The site on YaaA, a bacterial S4 domain-containing protein, posed an awkward chemical problem: it was rich in lysine, arginine and small or polar residues, and offered a binder little hydrophobic surface to bury.

Target sequence: MKFRLQTEHITLAQLLKACDVVQSGGEAKEYLNSVEVLVNGEPDQRRGRKIRQKDVVETNGIRIEIE

Starting 84-residue minibinder: SEEELKQEAEIVINFLFIGEDYIQKNYAKLDPELANILLAKIDEIMQVLFDFVDEGKDPEEAERVLNSPELAELKEIIYRLMYQ

In silico complex, binder last:
Amino acid sequence: MKFRLQTEHITLAQLLKACDVVQSGGEAKEYLNSVEVLVNGEPDQRRGRKIRQKDVVETNGIRIEIE
Amino acid sequence: SEEELKQEAEIVINFLFIGEDYIQKNYAKLDPELANILLAKIDEIMQVLFDFVDEGKDPEEAERVLNSPELAELKEIIYRLMYQ
């Protein structure tokens, strides 16, 4: 799937919420602690990880390409 | 206490998630200059709050942000957009 970024960056937690992977900040924290998330092929479990244009986030069989 | 501050931060985090979701999903209906300013401010505040709640970083900065007039104004603008 593709996500159009309106700003210079977004946090990983906000991206997961915006793509409906999670429904709240608390769920994002729990999700990141229990489900693997890859940012550009490398694991990252921080809610505050900055995600920028051209980044690729992969989690739970979903591939999110940042535009 | 630090525990109470983290609870307050989580409440603000949850509100800002709701506001951001609204702005993203309704972007075409909003003034783009306003929407982009709001999204940027949300991102800045979220980073401070996540660093504090998740990693214990900069509790003084988190407290300053939670009590800031900038956050109060942001919440008011978001509320008006969503519920009026």
């Amino acid at each position: 799937m593709k996500f159009r970024l309106q700003t210079e960056h977004i946090t990983l937690a906000q991206l997961l919420k915006a793509c409906d992977v999670v429904q709240s900040g608390g769920e994002a924290k729990e999700y990141l602690n229990s489900v693997e998330v890859l940012v550009n092929g490398e694991p990252d479990q921080r809610r505050g990880r900055k995600i920028r244009q051209k980044d690729v986030v992969e989690t739970n069989g979903i591939r999110i390409e940042i535009e | 206490s630090e525990e109470e501050l983290k609870q307050e931060a989580e409440i603000v985090i949850n509100f800002l998630f709701i506001g951001e979701d609204y702005i993203q999903k309704n972007y075409a209906k909003l003034d783009p200059e306003l929407a982009n300013i709001l999204l940027a401010k949300i991102d800045e505040i979220m980073q401070v709050l996540f660093d504090f709640v998740d990693e214990g970083k900069d509790p003084e900065e988190a407290e300053r942000v939670l009590n800031s007039p900038e956050l109060a104004e942001l919440k008011e603008i978001i509320y008006r957009l969503m519920y009026q």

All structures and outcomes here were predicted by a model, and none was checked by experiment. The minibinder met the target with helices 1 and 2. Each design mutated the current lead, initially the starting sequence, and was compared with it.

## Design 1

In helix 2, p.Asp54Tyr replaced an aspartate salt-bridged to target Lys29 and Arg47. The design was predicted to bind far worse and could not be placed reliably, probably because tyrosine removed the charge and added bulk.

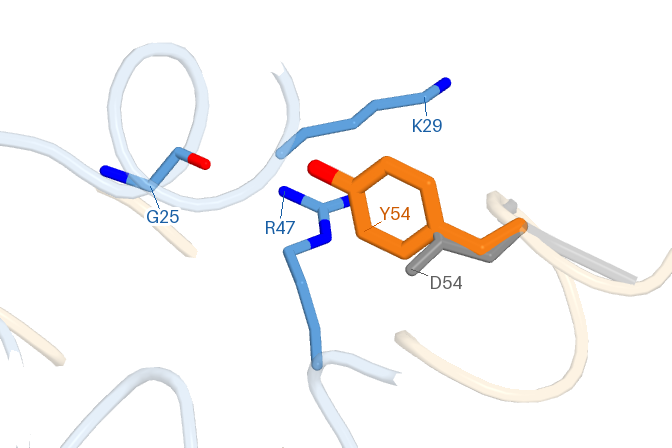
p.Asp54Tyr is overlaid on the lead's pose, old side chain gray and new orange, with target Lys29 and Arg47 in blue. Throughout, dashed lines are the polar contacts of just the one model drawn; only those that persist from model to model count as bonds in the text.

## Design 2

With p.Glu20Asp/p.Ile42Val/p.Asp54Ser, the binder gave up Glu20, hydrogen-bonded to target Gln14, Ile42, which grazed that glutamine, and the salt-bridging Asp54. By the model, it was much less likely to bind. No dependable complex emerged, and blame could not be apportioned.

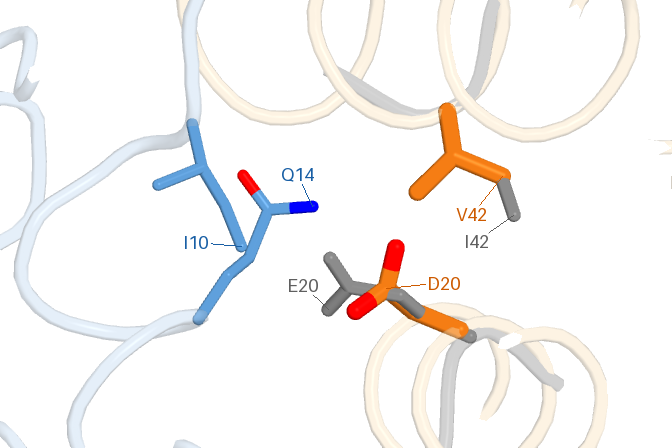
p.Glu20Asp/p.Ile42Val is overlaid near target Ile10 and Gln14.

## Design 3

Along helix 2, p.Asp43Ala/p.Gln47Asp/p.Asp54Gly removed Asp54 and two hydrogen-bonding side chains: Asp43 reached target His9 and the Thr11 backbone, and Gln47 the target Gly48 backbone. The set was predicted to impair binding. Placement became uncertain, plausibly because several polar anchors went at once.

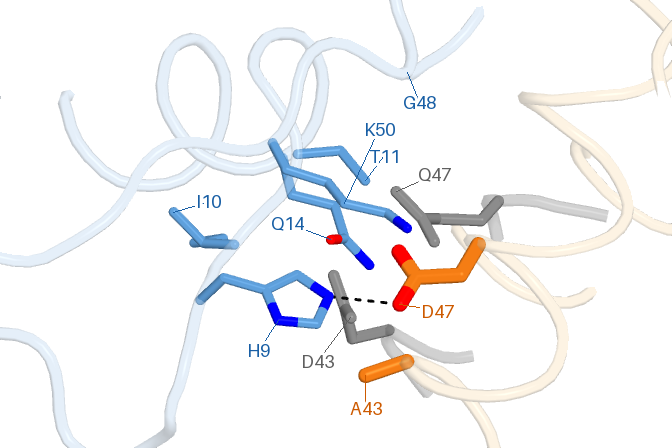
p.Asp43Ala/p.Gln47Asp appears with target His9, Thr11 and Gly48.

## Design 4

In helix 1, p.Phe17Tyr added a hydroxyl to a ring resting against target Ala13, Gln14, Lys17, Ser24 and Gly25. Predicted binding was worse, with no clear pose. The hydroxyl may have lacked room.

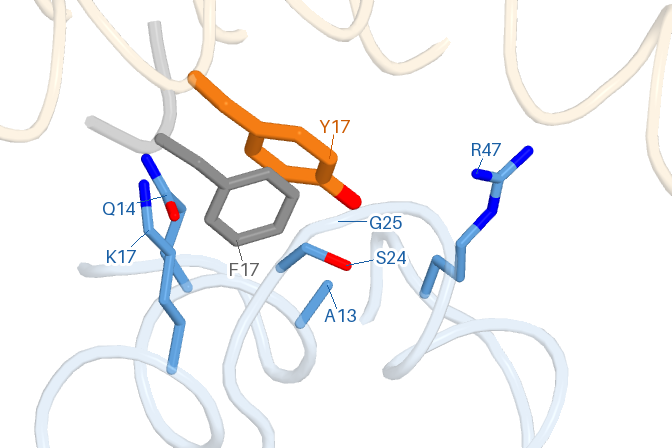
p.Phe17Tyr appears with target Ala13, Lys17 and Gly25.

## Design 5

The pair p.Asn14Ser/p.Phe17Tyr made the same ring change and shortened an asparagine that brushed target Ser24 and Gly25. The design was less likely to bind, by the model. Its pose was unresolved, and serine apparently offered tyrosine no rescue.

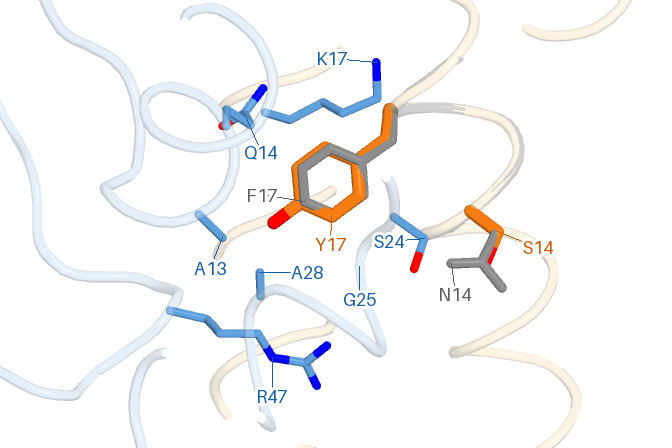
p.Asn14Ser/p.Phe17Tyr is overlaid near target Ser24 and Gly25.

## Design 6

With p.Asp54Trp, an indole replaced the carboxylate paired with target Lys29 and Arg47. This was predicted to impair binding severely and left no credible pose. As with tyrosine, lost charge and added bulk were likely causes.

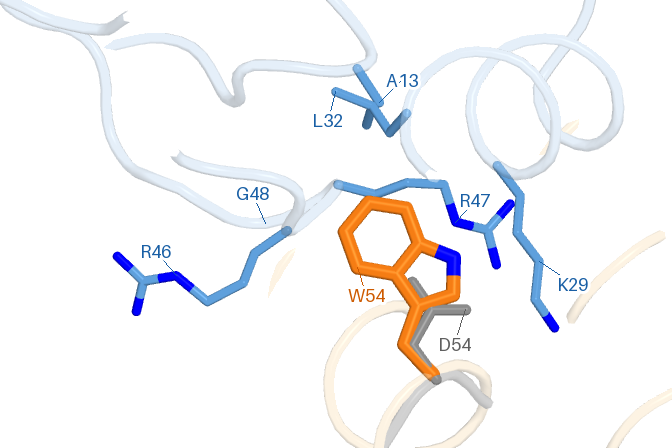
p.Asp54Trp is overlaid near target Lys29 and Arg47.

## Design 7

In p.Tyr27Glu/p.Phe50Val/p.Val53Ala, the outgoing Tyr27 lay against target Gln6, Phe50 covered target Thr11, Ala13, Arg47 and Gly48, and Val53 skimmed target Lys29 and Arg47. The design was predicted to bind much worse. It found no settled position, perhaps through lost packing.

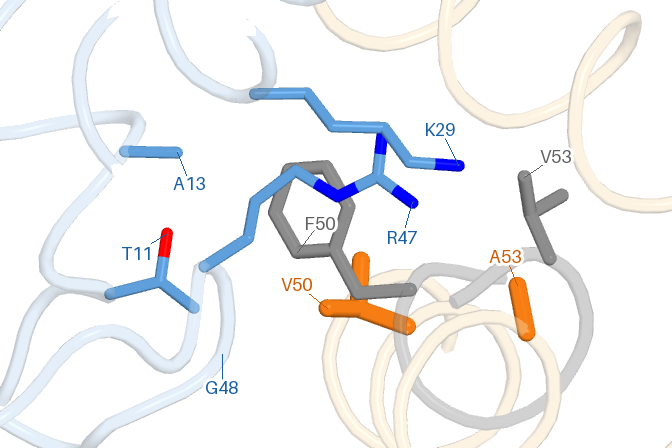
p.Phe50Val/p.Val53Ala appears with target Thr11, Lys29 and Arg47.

## Design 8

The set p.Phe50Asn/p.Asp54Glu/p.Glu55Tyr changed that same ring, the salt-bridging aspartate, and a glutamate lightly touching target Arg46. By the model, binding was less likely. The pose was doubtful although position 54 stayed acidic, possibly reflecting the missing ring or the longer acid.

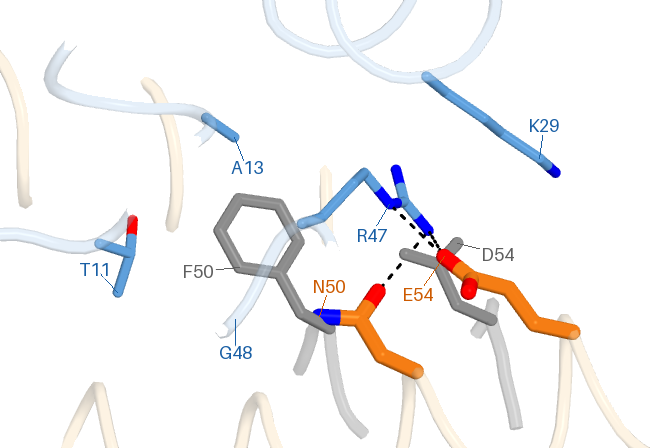
p.Phe50Asn/p.Asp54Glu appears with target Lys29, Arg47 and Gly48.

## Design 9

In p.Lys25Asn/p.Leu39Glu, the helix 1 lysine had no regular partner, while the helix 2 leucine leaned on target Thr7. The pair was predicted to impair binding. No reliable structure resulted; putting charge into a packing contact may have contributed.

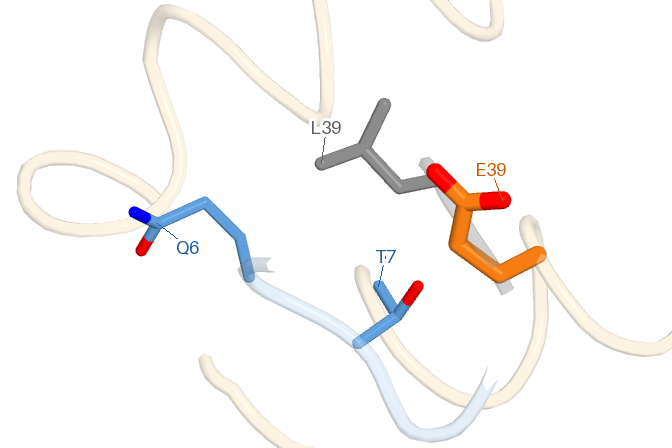
p.Leu39Glu appears with target Gln6 and Thr7.

## Design 10

The mutation p.Phe50Tyr added a hydroxyl to the ring over target Thr11, Ala13, Arg47 and Gly48. The design was predicted to bind far better and became the current lead. Tyr50 stayed against target Arg47 and Gly48, while Leu39 left target Thr7 and Asp54 lost its bridge to target Lys29. These contacts did not explain the gain, though a more polar ring may have suited this polar patch.

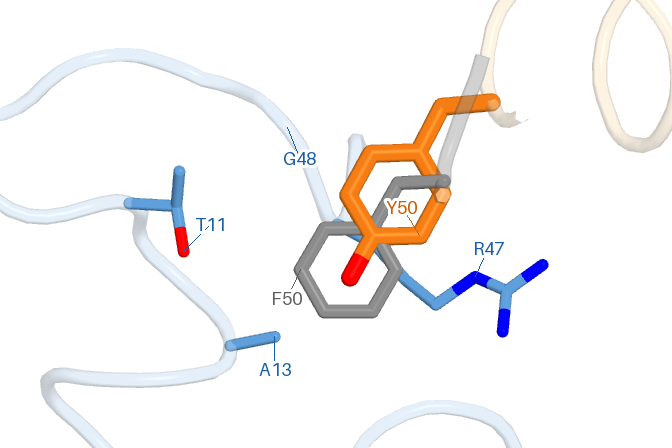
p.Phe50Tyr appears with target Thr11, Ala13, Arg47 and Gly48.

## Design 11

The pair p.Phe17Asp/p.Leu49Phe replaced the ring lying between target Ala13, Lys17 and Gly25, plus a leucine without lasting contacts. Predicted binding was worse. Asp17 formed a salt bridge to target Lys17 and a hydrogen bond to the target Gly25 backbone, while Phe49 found no partner. The new bonds apparently did not repay the lost packing.

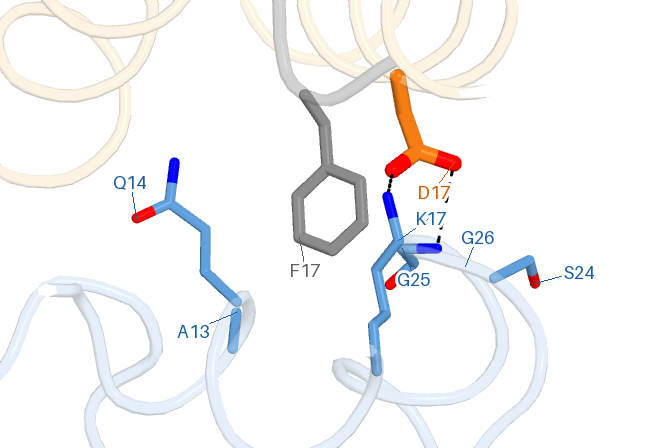
p.Phe17Asp appears with target Lys17 and Gly25.

## Design 12

With p.Glu10Trp/p.Phe17Asn/p.Tyr27Thr, helix 1 exchanged a glutamate bridging target Lys29 and Arg47, the Phe17 ring, and the tyrosine against target Gln6. The design was far less likely to bind, by the model. It lacked a convincing pose, probably from losing charge pairing and packing together.

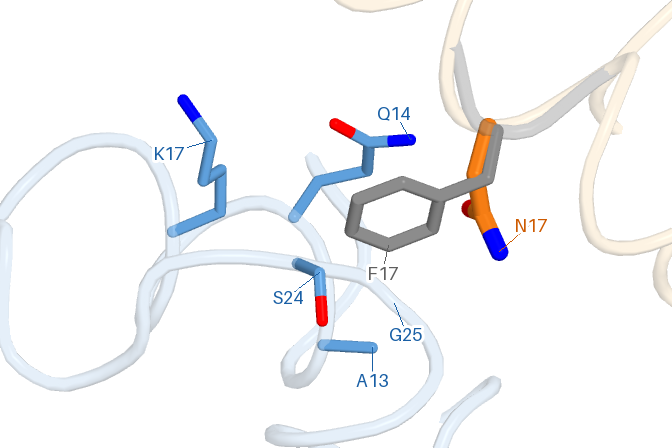
p.Phe17Asn is overlaid near target Gln14, Lys17 and Gly25.

## Design 13

Alone, p.Phe17Asp replaced the ring beside target Lys17 and Gly25. It was predicted to impair binding greatly. Asp17 made the same bonds as in design 11, and the binder shifted. Lost ring packing was again the likely cost; contacts did not reveal why the penalty had been milder with Phe49.

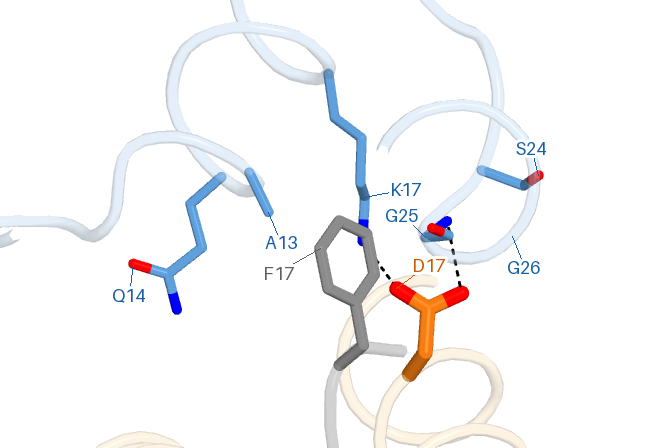
p.Phe17Asp appears with target Ala13, Lys17 and Gly25.

## Design 14

In helix 1, p.Gln24Glu charged a side chain that grazed target Gln6, Thr7 and Ile10. The design was predicted to bind much worse. Glu24 only brushed target Gln6 and Gln14, so it may have shed water without gaining a positive partner.

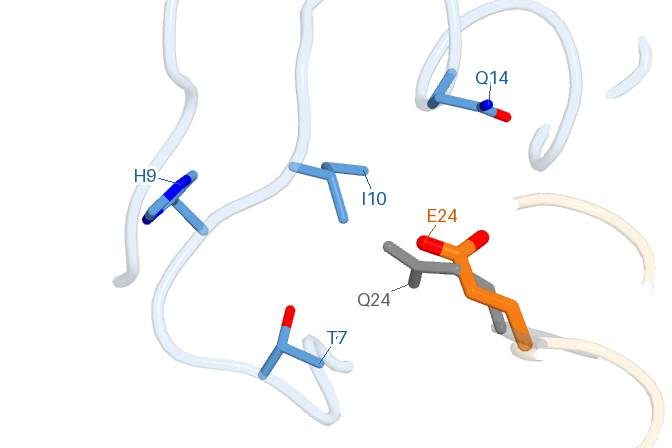
p.Gln24Glu appears with target Thr7, Ile10 and Gln14.

## Design 15

The set p.Phe17Asp/p.Asp43Thr/p.Phe52Leu replaced the Phe17 ring, an aspartate then bonded to target His9 and Lys50, and a phenylalanine with no stable target contact. The design was more likely to bind, by the model, and all three mutations joined Tyr50 in the current lead.

The binder shifted. Asp17 engaged target Lys17 and the Gly25 backbone, while Thr43 nestled against target His9, Ile10 and Gln14, hydrogen-bonding to the last. Glu20 gained a salt bridge to target Lys17 and Gln24 a hydrogen bond to target Gln6, though binder Glu10 lost its bridges. Since Asp17 alone had been harmful, the gain seemed to need its companions, most plausibly Thr43.

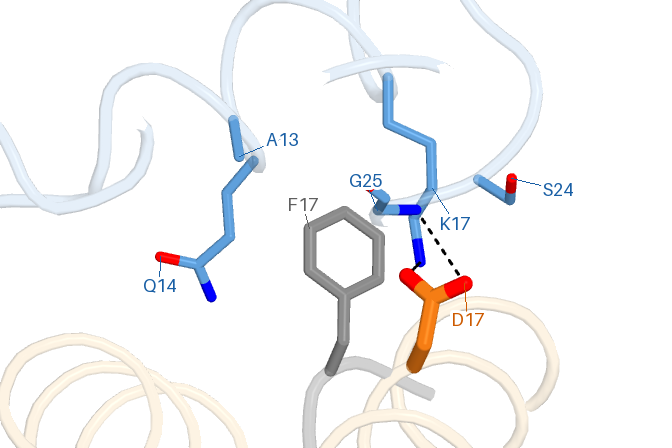
p.Phe17Asp appears with target Lys17, Ser24 and Gly25.

## Design 16

The pair p.Asp17Glu/p.Thr43Leu enlarged the residues holding target Lys17 and Gln14, respectively. It was predicted to impair binding sharply. Glu17 kept only a backbone hydrogen bond to target Lys17, and Leu43 touched only target His9. Both sites probably suited short polar groups, though neither mutation was tried separately.

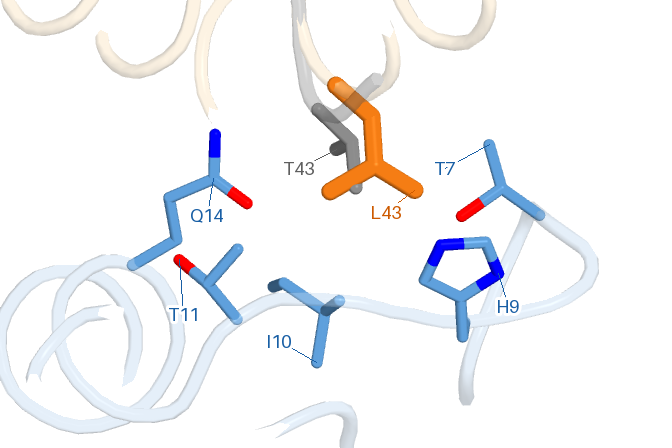
p.Thr43Leu appears with target His9, Ile10 and Gln14.

## Design 17

In helix 2, p.Ala40Lys/p.Met46Leu changed an alanine against target Thr7 and a methionine that no longer had a steady contact. The design was predicted to bind better and became the current lead. Leu46 settled against target Gln14, whereas Lys40 scarcely reached target Thr7. The leucine's packing could explain the gain, but either mutation might have contributed.

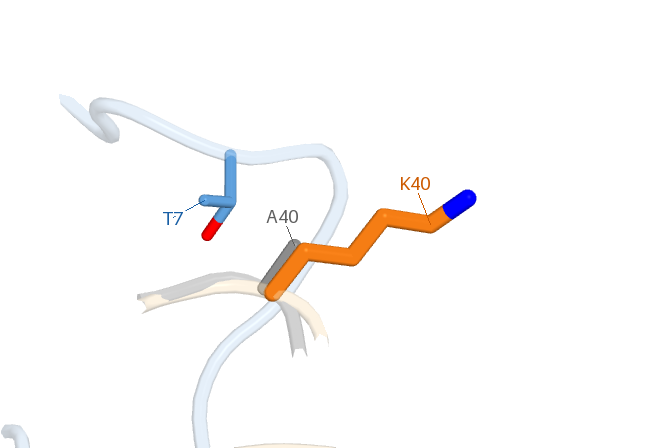
p.Ala40Lys appears with target Thr7.

## Design 18

With p.Asp21Glu/p.Leu39Gln, an acid salt-bridged to target Lys17 was lengthened, and a leucine skimming target Gln6 and Thr7 became polar. By the model, binding was much less likely. Gln39 lay against target Thr7, but Glu21 lost the bridge and Gln24 its bond to target Gln6. The longer acid may have been misaligned with the lysine.

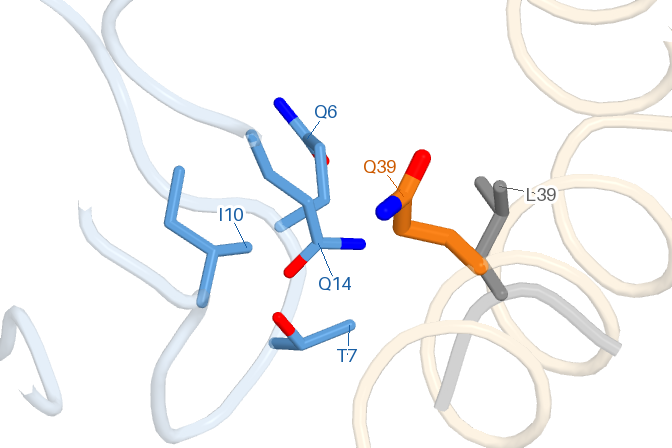
p.Leu39Gln appears with target Gln6 and Thr7.

## Design 19

The set p.Glu10Asp/p.Asp17Leu/p.Tyr50Gln altered a glutamate grazing target Arg47, the aspartate bonded to target Lys17 and Gly25, and the ring now covering target Thr11, Ala13, Arg47 and Gly48. The design was predicted to bind far worse. No trustworthy pose remained, presumably because each helix lost an anchor.

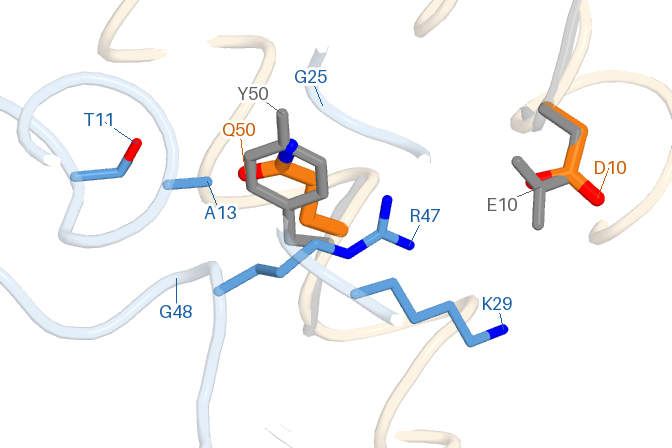
p.Glu10Asp/p.Tyr50Gln is overlaid near target Thr11, Lys29 and Arg47.

## What the predictions favored

Design 17 was the best overall, predicted to bind far better than the start through a confidently modelled interface. It carried p.Phe17Asp/p.Ala40Lys/p.Asp43Thr/p.Met46Leu/p.Phe50Tyr/p.Phe52Leu.

Final sequence: SEEELKQEAEIVINFLDIGEDYIQKNYAKLDPELANILLKKITEILQVLYDLVDEGKDPEEAERVLNSPELAELKEIIYRLMYQ

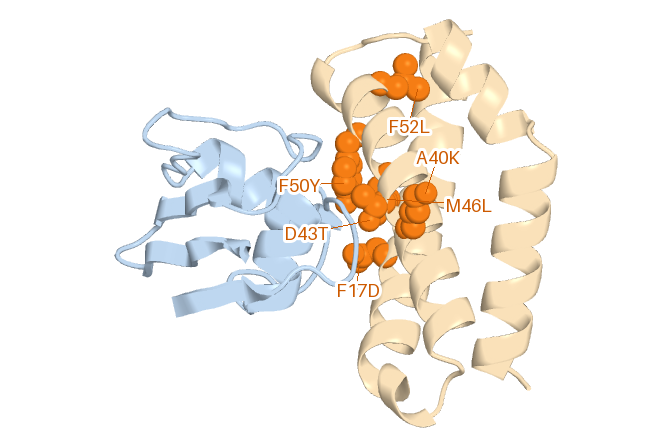
The final complex shows the target in pale blue and the binder in pale orange, with side chains changed from the start as orange spheres.

The predictions favored well-placed acids opposite the target's basic residues: Asp17, Glu20 and Asp21 around target Lys17, and Asp54 against target Lys29 and Arg47. They favored tyrosine at position 50, over target Arg47 and Gly48, the only gain traced to a single mutation. Small, polar Thr43 and hydrophobic Leu46 met target Gln14, and neutral Gln24 and Gln47 hydrogen-bonded to target Gln6 and His9.

Position 17 depended on context: aspartate was favored only alongside Thr43 and Leu52, and phenylalanine otherwise. The predictions argued against aromatics at 54, tyrosine at 17 and glutamate at 24. On the weaker evidence of combined mutations, they also discouraged removing the ring at 50, placing leucine at 43, and lengthening the aspartates at 17 or 21, even with their charge preserved.